# Minibinder variants against IalB

The binder covered a broad stretch of β-sheet on invasion associated locus B (IalB) protein from Rhodobacterales, together with an exposed strand edge and the neighbouring helices. In the starting model of this 64-residue minibinder, the first helix lay across aromatic side chains on the sheet, the second helix met the target's helices, and a short strand paired with the strand edge.

Target sequence: MTRFISFLALVASLLPLTASAEDYDTRTLMRRGQWQVDVTYSAGADAFWCTAGTENSATQRFNLVAYQNEAFALFIFDPRWNLEPRAVRFLVDIDKARWTIDGTGEGVGISLNMTDAETAVKFLVQLKRGNTLYVYNDRQQQQASFSLSGSSAAIDALFDCWDRITATPDPF

Starting binder sequence: MDSNYSKEEIAEIFKLEEKSKRLAKEHPEKIETKKDIGKAIYKYYYEGLDDDDDDEFSLDDDLA

Predicted structure:
Amino acid sequence: MTRFISFLALVASLLPLTASAEDYDTRTLMRRGQWQVDVTYSAGADAFWCTAGTENSATQRFNLVAYQNEAFALFIFDPRWNLEPRAVRFLVDIDKARWTIDGTGEGVGISLNMTDAETAVKFLVQLKRGNTLYVYNDRQQQQASFSLSGSSAAIDALFDCWDRITATPDPF
Amino acid sequence: MDSNYSKEEIAEIFKLEEKSKRLAKEHPEKIETKKDIGKAIYKYYYEGLDDDDDDEFSLDDDLA
Repeated sequence: MTRFISFLALVASLLPLTASAEDYDTRTLMRRGQWQVDVTYSAGADAFWCTAGTENSATQRFNLVAYQNEAFALFIFDPRWNLEPRAVRFLVDIDKARWTIDGTGEGVGISLNMTDAETAVKFLVQLKRGNTLYVYNDRQQQQASFSLSGSSAAIDALFDCWDRITATPDPF
Repeated sequence: MDSNYSKEEIAEIFKLEEKSKRLAKEHPEKIETKKDIGKAIYKYYYEGLDDDDDDEFSLDDDLA
């Protein structure tokens, strides 16, 4: 009886502590050009994710995230942002192509969980082939730009990473 | 640790995964229509798609 009570109390105390995103371990898998690929284990999520991304000279970041649960998302971070949680529309230009994105803003980031596979792959192919990615708000004011130098190798490595974390419980 | 990610960035990445889990419990009809999205993305990535000659595209978050 006491062991079950102690176990339940321990599990409850771990859940609040592990709800923090601060309990994670990240390993860099490769770098190419301005891009890099990492794998992260999150103790809070008890799950892995892979990231491919780049940081610009303004310390803003563009990331693709491939989750162990098979979700696939993009994030754009700026440490100076303090966004109220809400739906946001933003524009992404990849060379000549313009993408209107209806996603989410909160805190230091804007994001989109990609839910249409064909459209997501068209976006990825443009990322691999393009030179520069520009980000605009819905008033067409530029908010960020990112080099796509190295993006093709990084996106390939992202998919290799993703295959490993979805295929086995231990990707190392 | 050789992480370039801030605690705030990790928290946002974590929140998206947690939101996906919560929506699967609360709105399984939405998640069931979107399950296997990762396998479909993986398949199209390696099989390729015909190039689109459009200059304008859109993405949205059906889970928002």

All structures and changes in binding described here were computed, not measured. Each design was made from the best design so far and compared with it.

## D51L

D51L probably improved binding, according to the prediction. Binder Asp51, in the loop after the second helix, had no stable partner on the target, whereas leucine rested against target Lys122. The stem of a lysine is nonpolar, so this new packing may explain the gain. The change was carried forward.

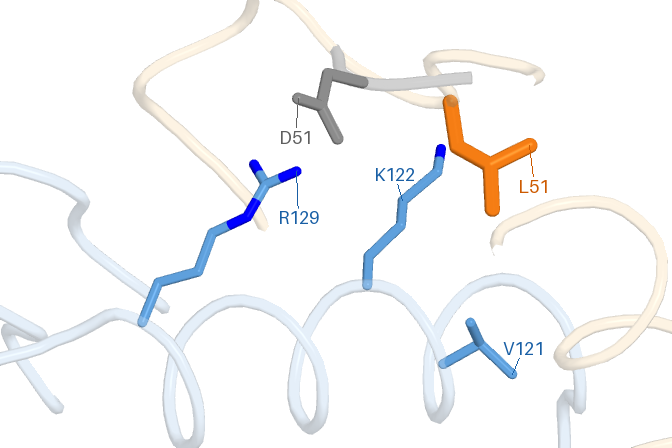
D51L, with the old side chain in gray, the new one in orange, and target Val121, Lys122 and Arg129 in blue. Throughout, dashed lines are the polar contacts of just the one model drawn; the text counts only contacts that most of the models share.

## K35E

In our computational screen, K35E was predicted to weaken binding, and it was dropped. Both lysine and glutamate at this second-helix position only grazed target Glu70. The binder shifted on the target, and its distant Tyr5 left target Asp38 for Glu55 and Thr59. A negative charge near target Glu70 may have been unfavorable, but so faint a contact did not establish the cause.

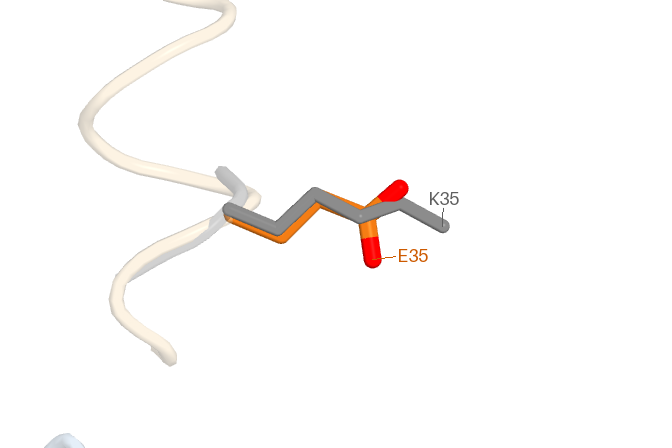
K35E, with no target residue near enough to be drawn.

## K21Y

With K21Y, the modelled binder may well have held the target more tightly. Lys21, in the binder's first helix, had only brushed target Ala45 and Asn69. Tyrosine settled against both, reached target Ala47 and Tyr67, and made a backbone hydrogen bond with Asn69. Its ring plausibly filled this patch better than a flexible, charged chain, although the binder also moved and rearranged its N-terminal contacts. The best design so far became K21Y/D51L.

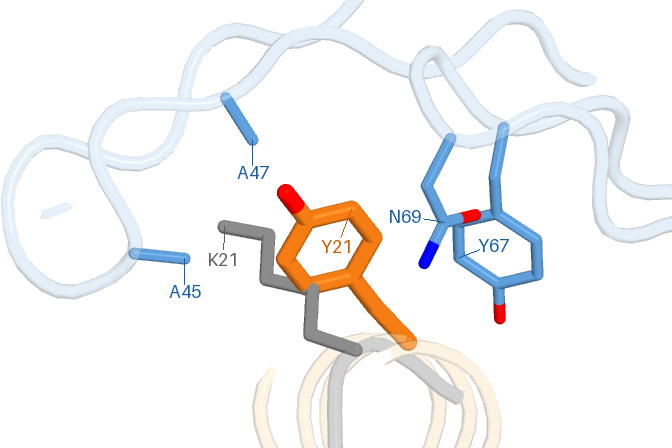
K21Y, with the old binder overlaid on the new pose, beside target Ala45, Ala47, Tyr67 and Asn69.

## F57M

Against the best design so far, F57M likely tied on predicted binding. Phe57, in the binder's strand, lay against target Trp99 and paired its backbone with target Arg98 and Thr100. Methionine lost the Arg98 bond but kept the other contacts, suggesting that another large nonpolar side chain could serve here. Phenylalanine stayed.

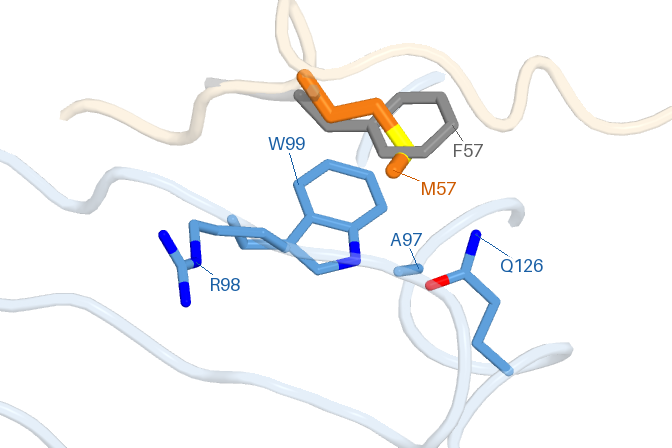
F57M beside target Ala97, Arg98, Trp99 and Gln126.

## L16A

The computed binding verdict on L16A was no change. Leu16, in the binder's first helix, touched target Phe77, Glu106 and Val108, while alanine reached only Phe77. Elsewhere, binder Glu17 lost its contact with target Phe77, and binder Asp62 gained one with target Thr115. Leucine's extra bulk appeared dispensable, but the change was not kept.

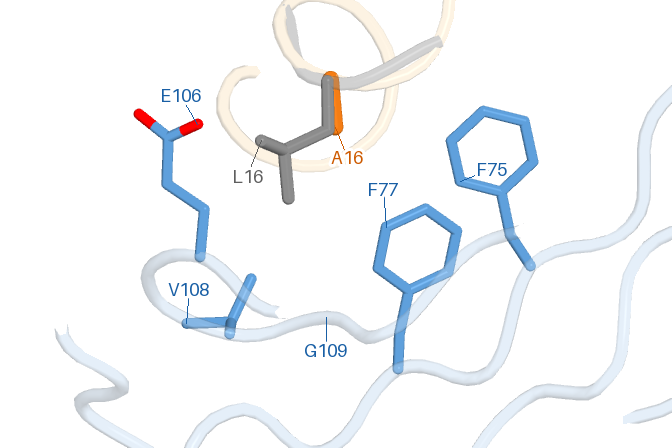
L16A near target Phe75, Phe77, Glu106 and Val108.

## Y44I

The Y44I variant's predicted affinity seemed the same as that of the best design so far. Tyr44, in the binder's second helix, covered target Val121 and Val125. Isoleucine touched only Val121, but binder Tyr45 and Leu51 picked up contacts with target Val125, which may have compensated. Tyrosine was retained.

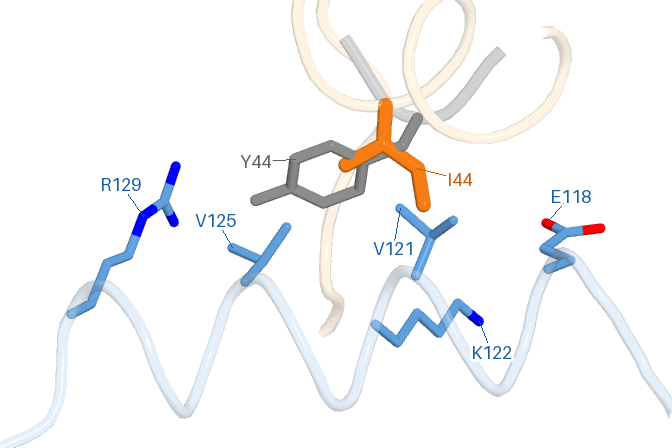
Y44I near target Glu118, Val121, Lys122, Val125 and Arg129.

## M1S

M1S probably made no difference to modelled binding and was set aside. The binder's N-terminal methionine leaned on target Gln36 and Arg61, whereas serine only skimmed target Arg31 and Gln36. Chain ends are often mobile, so the lost packing may have been worth little.

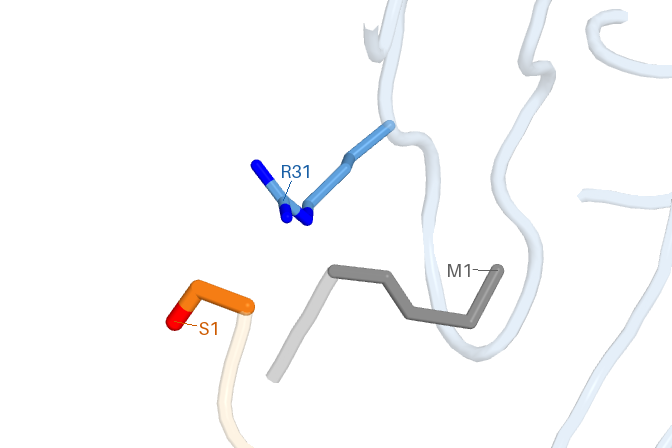
M1S, with the old binder overlaid on the new pose, near target Arg31.

## Y5F

In our screen, Y5F was predicted to leave binding unchanged. Tyr5, in the binder's N-terminal loop, sat against target Glu55, Thr59, Arg61 and Pro79 and hydrogen-bonded to the backbone of target Thr59 and Phe77. Phenylalanine lost those bonds, kept the packing and added target Gln60. The hydroxyl therefore seemed optional, though tyrosine stayed.

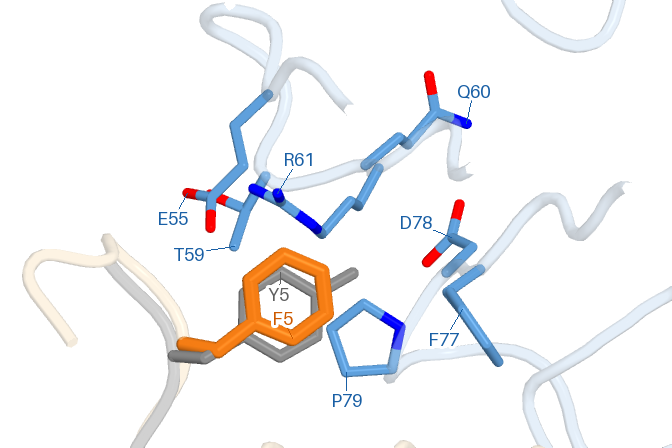
Y5F among target Glu55, Thr59, Gln60, Arg61, Phe77 and Pro79.

## A11S

With A11S, the binder was expected to hold the target much as before. Ala11, in the binder's first helix, touched target Ala21, while serine made only a glancing contact with target Tyr24. Neither small side chain was likely to bury much surface, and alanine was kept.

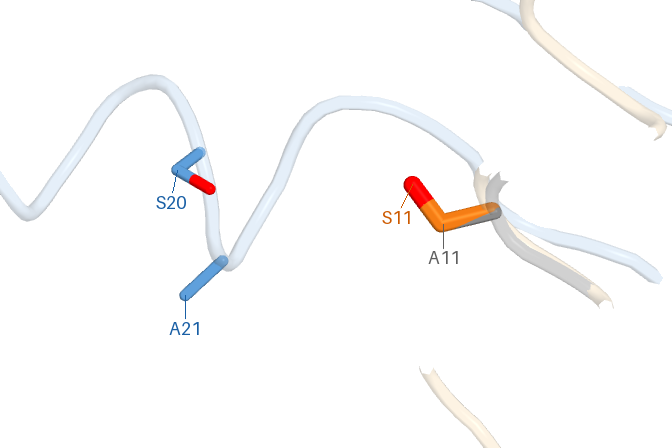
A11S beside target Ser20 and Ala21.

## E17R

Against the best design so far, E17R likely lost on predicted binding. Glu17, in the binder's first helix, hydrogen-bonded to target Trp49 and Asn63 and nestled among target Trp49, Val65, Phe75 and Phe77. Arginine kept the Asn63 bond but gave up the Trp49 bond and the Phe77 contact, and it brought a positive charge close to target Arg61.

A carboxylate can accept a hydrogen bond from tryptophan's ring NH, which an arginine side chain cannot. That loss and the charge repulsion were plausible causes, and glutamate stayed.

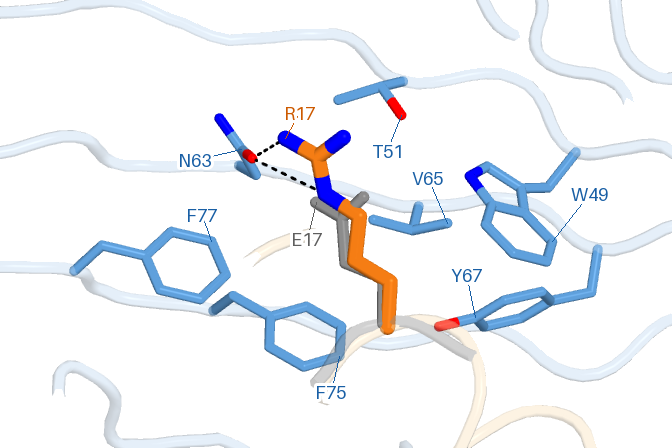
E17R among target Trp49, Asn63, Val65, Tyr67, Phe75 and Phe77.

## I31M

For I31M, the computed verdict was that binding held steady. In the loop between the binder's helices, isoleucine and methionine each rested on target Ala71. Two similarly sized nonpolar residues apparently did the same job, and the change was not adopted.

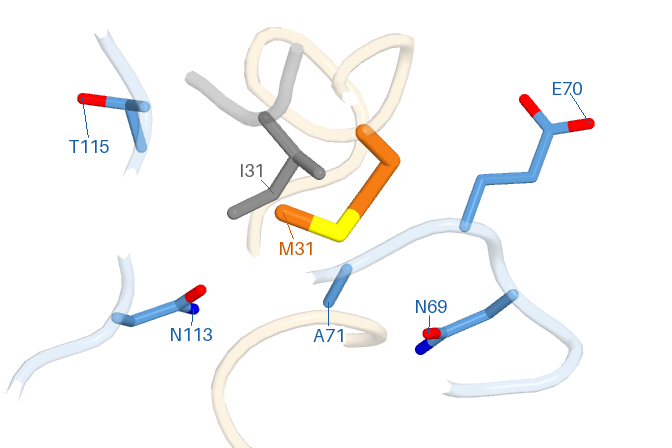
I31M near target Asn69, Glu70, Ala71, Asn113 and Thr115.

## D61S

Seemingly, D61S left the modelled affinity level with that of the best design so far. Asp61, in the binder's strand, paired its backbone with target Asp102, touched target Leu112 and Asn113, and hydrogen-bonded to the Asn113 backbone. Serine kept only that last bond and the Leu112 contact. A new salt bridge between binder Asp52 and target Lys122 may have offset the losses. Aspartate remained.

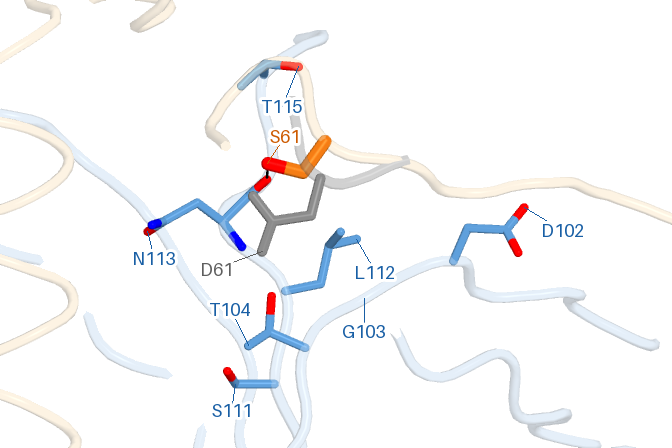
D61S near target Asp102, Leu112, Asn113 and Thr115.

## I41F

I41F probably had no effect on predicted binding. Ile41, in the binder's second helix, contacted target Val121 and Phe159. Phenylalanine also reached target Leu124, but nearby binder Ile37 lost touch with target Phe72. This nonpolar patch seemed to accommodate a larger residue without rewarding it, and isoleucine stayed.

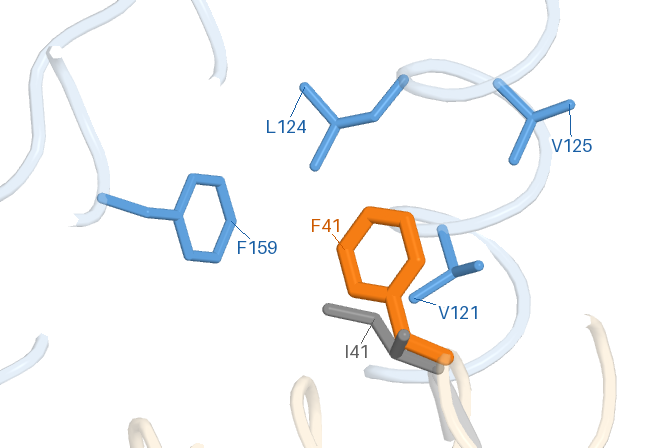
I41F beside target Val121, Leu124, Val125 and Phe159.

## E56R

Our screen predicted unchanged binding for E56R, which was not kept. At this position in the binder's strand, both side chains scarcely reached target Arg98. Reversing a charge near an arginine can be costly, but here the contact was presumably too tenuous to matter.

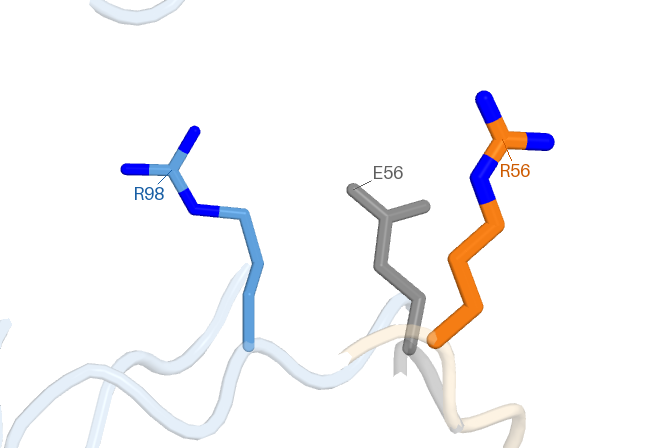
E56R near target Arg98.

## F14Y

With F14Y, the modelled binder may well have bound just as before. Phe14, in the binder's first helix, lay on target Tyr24, Thr26 and Thr40. Tyrosine kept the Tyr24 contact and traded packing against the threonines for a hydrogen bond to Thr26. The exchange appeared roughly even, and phenylalanine was retained.

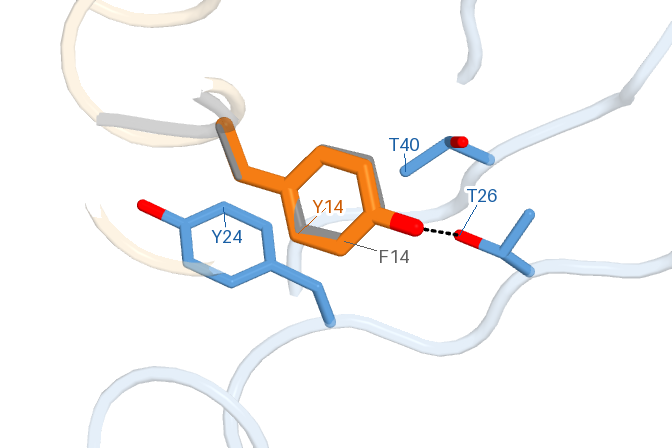
F14Y beside target Tyr24, Thr26 and Thr40.

## E32A

Against the best design so far, E32A likely won on predicted binding. Glu32, in the loop between the binder's helices, lay along target Thr115, Asp116 and Ala117, with its negative charge close to that of Asp116. Alanine kept those contacts and added packing and a backbone-to-backbone hydrogen bond with target Met114. Nearby, binder Lys34 gained a backbone bond with target Glu70, and binder Ile37 reached target Ala120.

Removing charge and bulk may have let the loop seat more closely. The change was carried forward, giving K21Y/E32A/D51L.

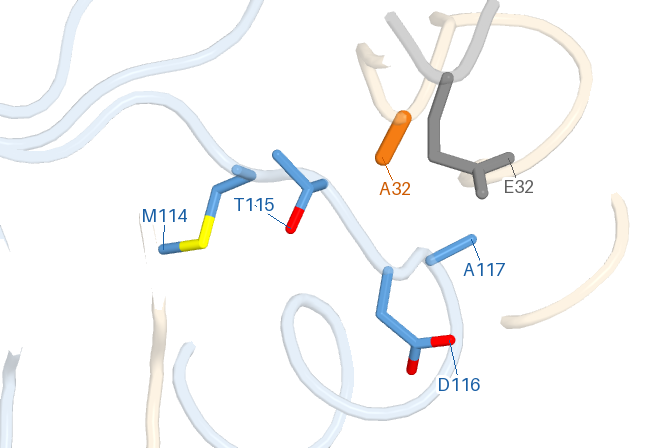
E32A beside target Met114, Thr115, Asp116 and Ala117.

## Y44A

The predicted verdict on Y44A was steady binding. Binder Tyr44 now hydrogen-bonded to target Arg129 as well as covering target Val121 and Val125. Alanine hardly reached Val121, while binder Leu49 came into contact with target Val125. As with Y44I, a neighbour may have made up for the missing ring. Tyrosine again stayed.

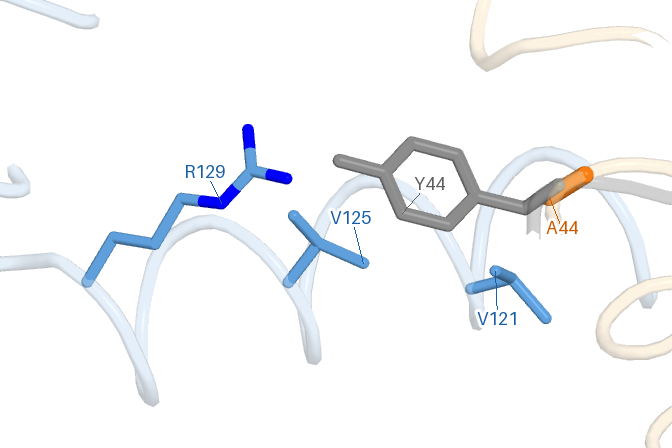
Y44A near target Val121, Val125 and Arg129.

## K19Y

The K19Y variant's computed affinity appeared to match that of the best design so far. Lys19, in the binder's first helix, formed a salt bridge with target Glu106, which tyrosine merely brushed. Salt bridges exposed to water often contribute little, which could explain the tolerance. Lysine was kept.

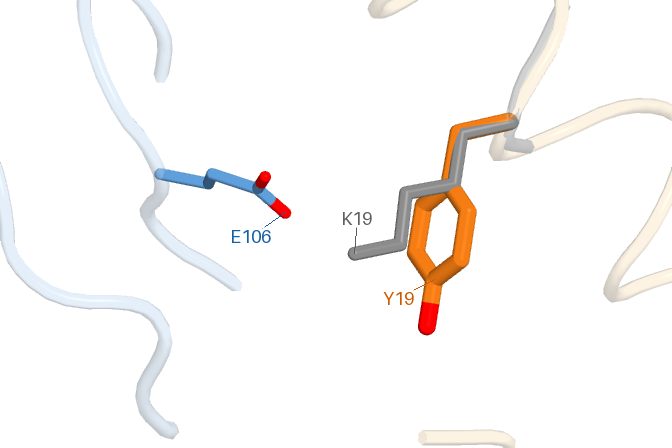
K19Y beside target Glu106.

## K21Y/E32A/D51L

The best design overall combined K21Y/E32A/D51L. It was predicted to bind far better than the starting design, and its interface was modelled with confidence.

Final binder sequence: MDSNYSKEEIAEIFKLEEKSYRLAKEHPEKIATKKDIGKAIYKYYYEGLDLDDDDEFSLDDDLA

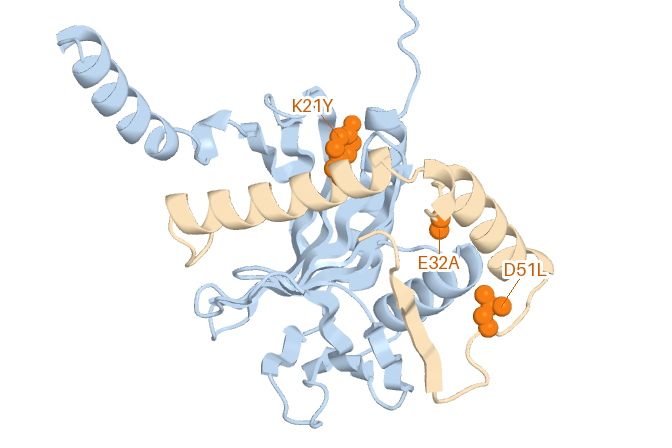
The final complex, with the target in pale blue, the binder in pale orange and the side chains that differ from the start as orange spheres.

## What this target wanted from a binder

The predictions favored an aromatic ring at binder position 21, against target Ala45, Ala47 and Tyr67. They also favored a small, uncharged residue at position 32, beside target Asp116, and a nonpolar one at position 51, against target Lys122. At binder position 17 they preferred glutamate, which hydrogen-bonded to target Trp49 and Asn63, over arginine.

The modelled interface also rested on backbone pairing with target Arg98, Thr100 and Asp102, and on nonpolar packing by binder Ile37 and Leu59, although neither of those binder residues was varied. Either aromatic residue tried served at binder positions 5 and 14, as did either nonpolar residue at 31, 41 and 57. Binder Leu16 and Tyr44 could each be trimmed to alanine with no clear predicted cost, so a visible contact was not always a necessary one.

The predictions argued against placing like charges together at close contacts, as with binder Arg17 near target Arg61 or binder Glu32 near target Asp116. They also disfavored glutamate at binder position 35, for reasons the contacts left unclear.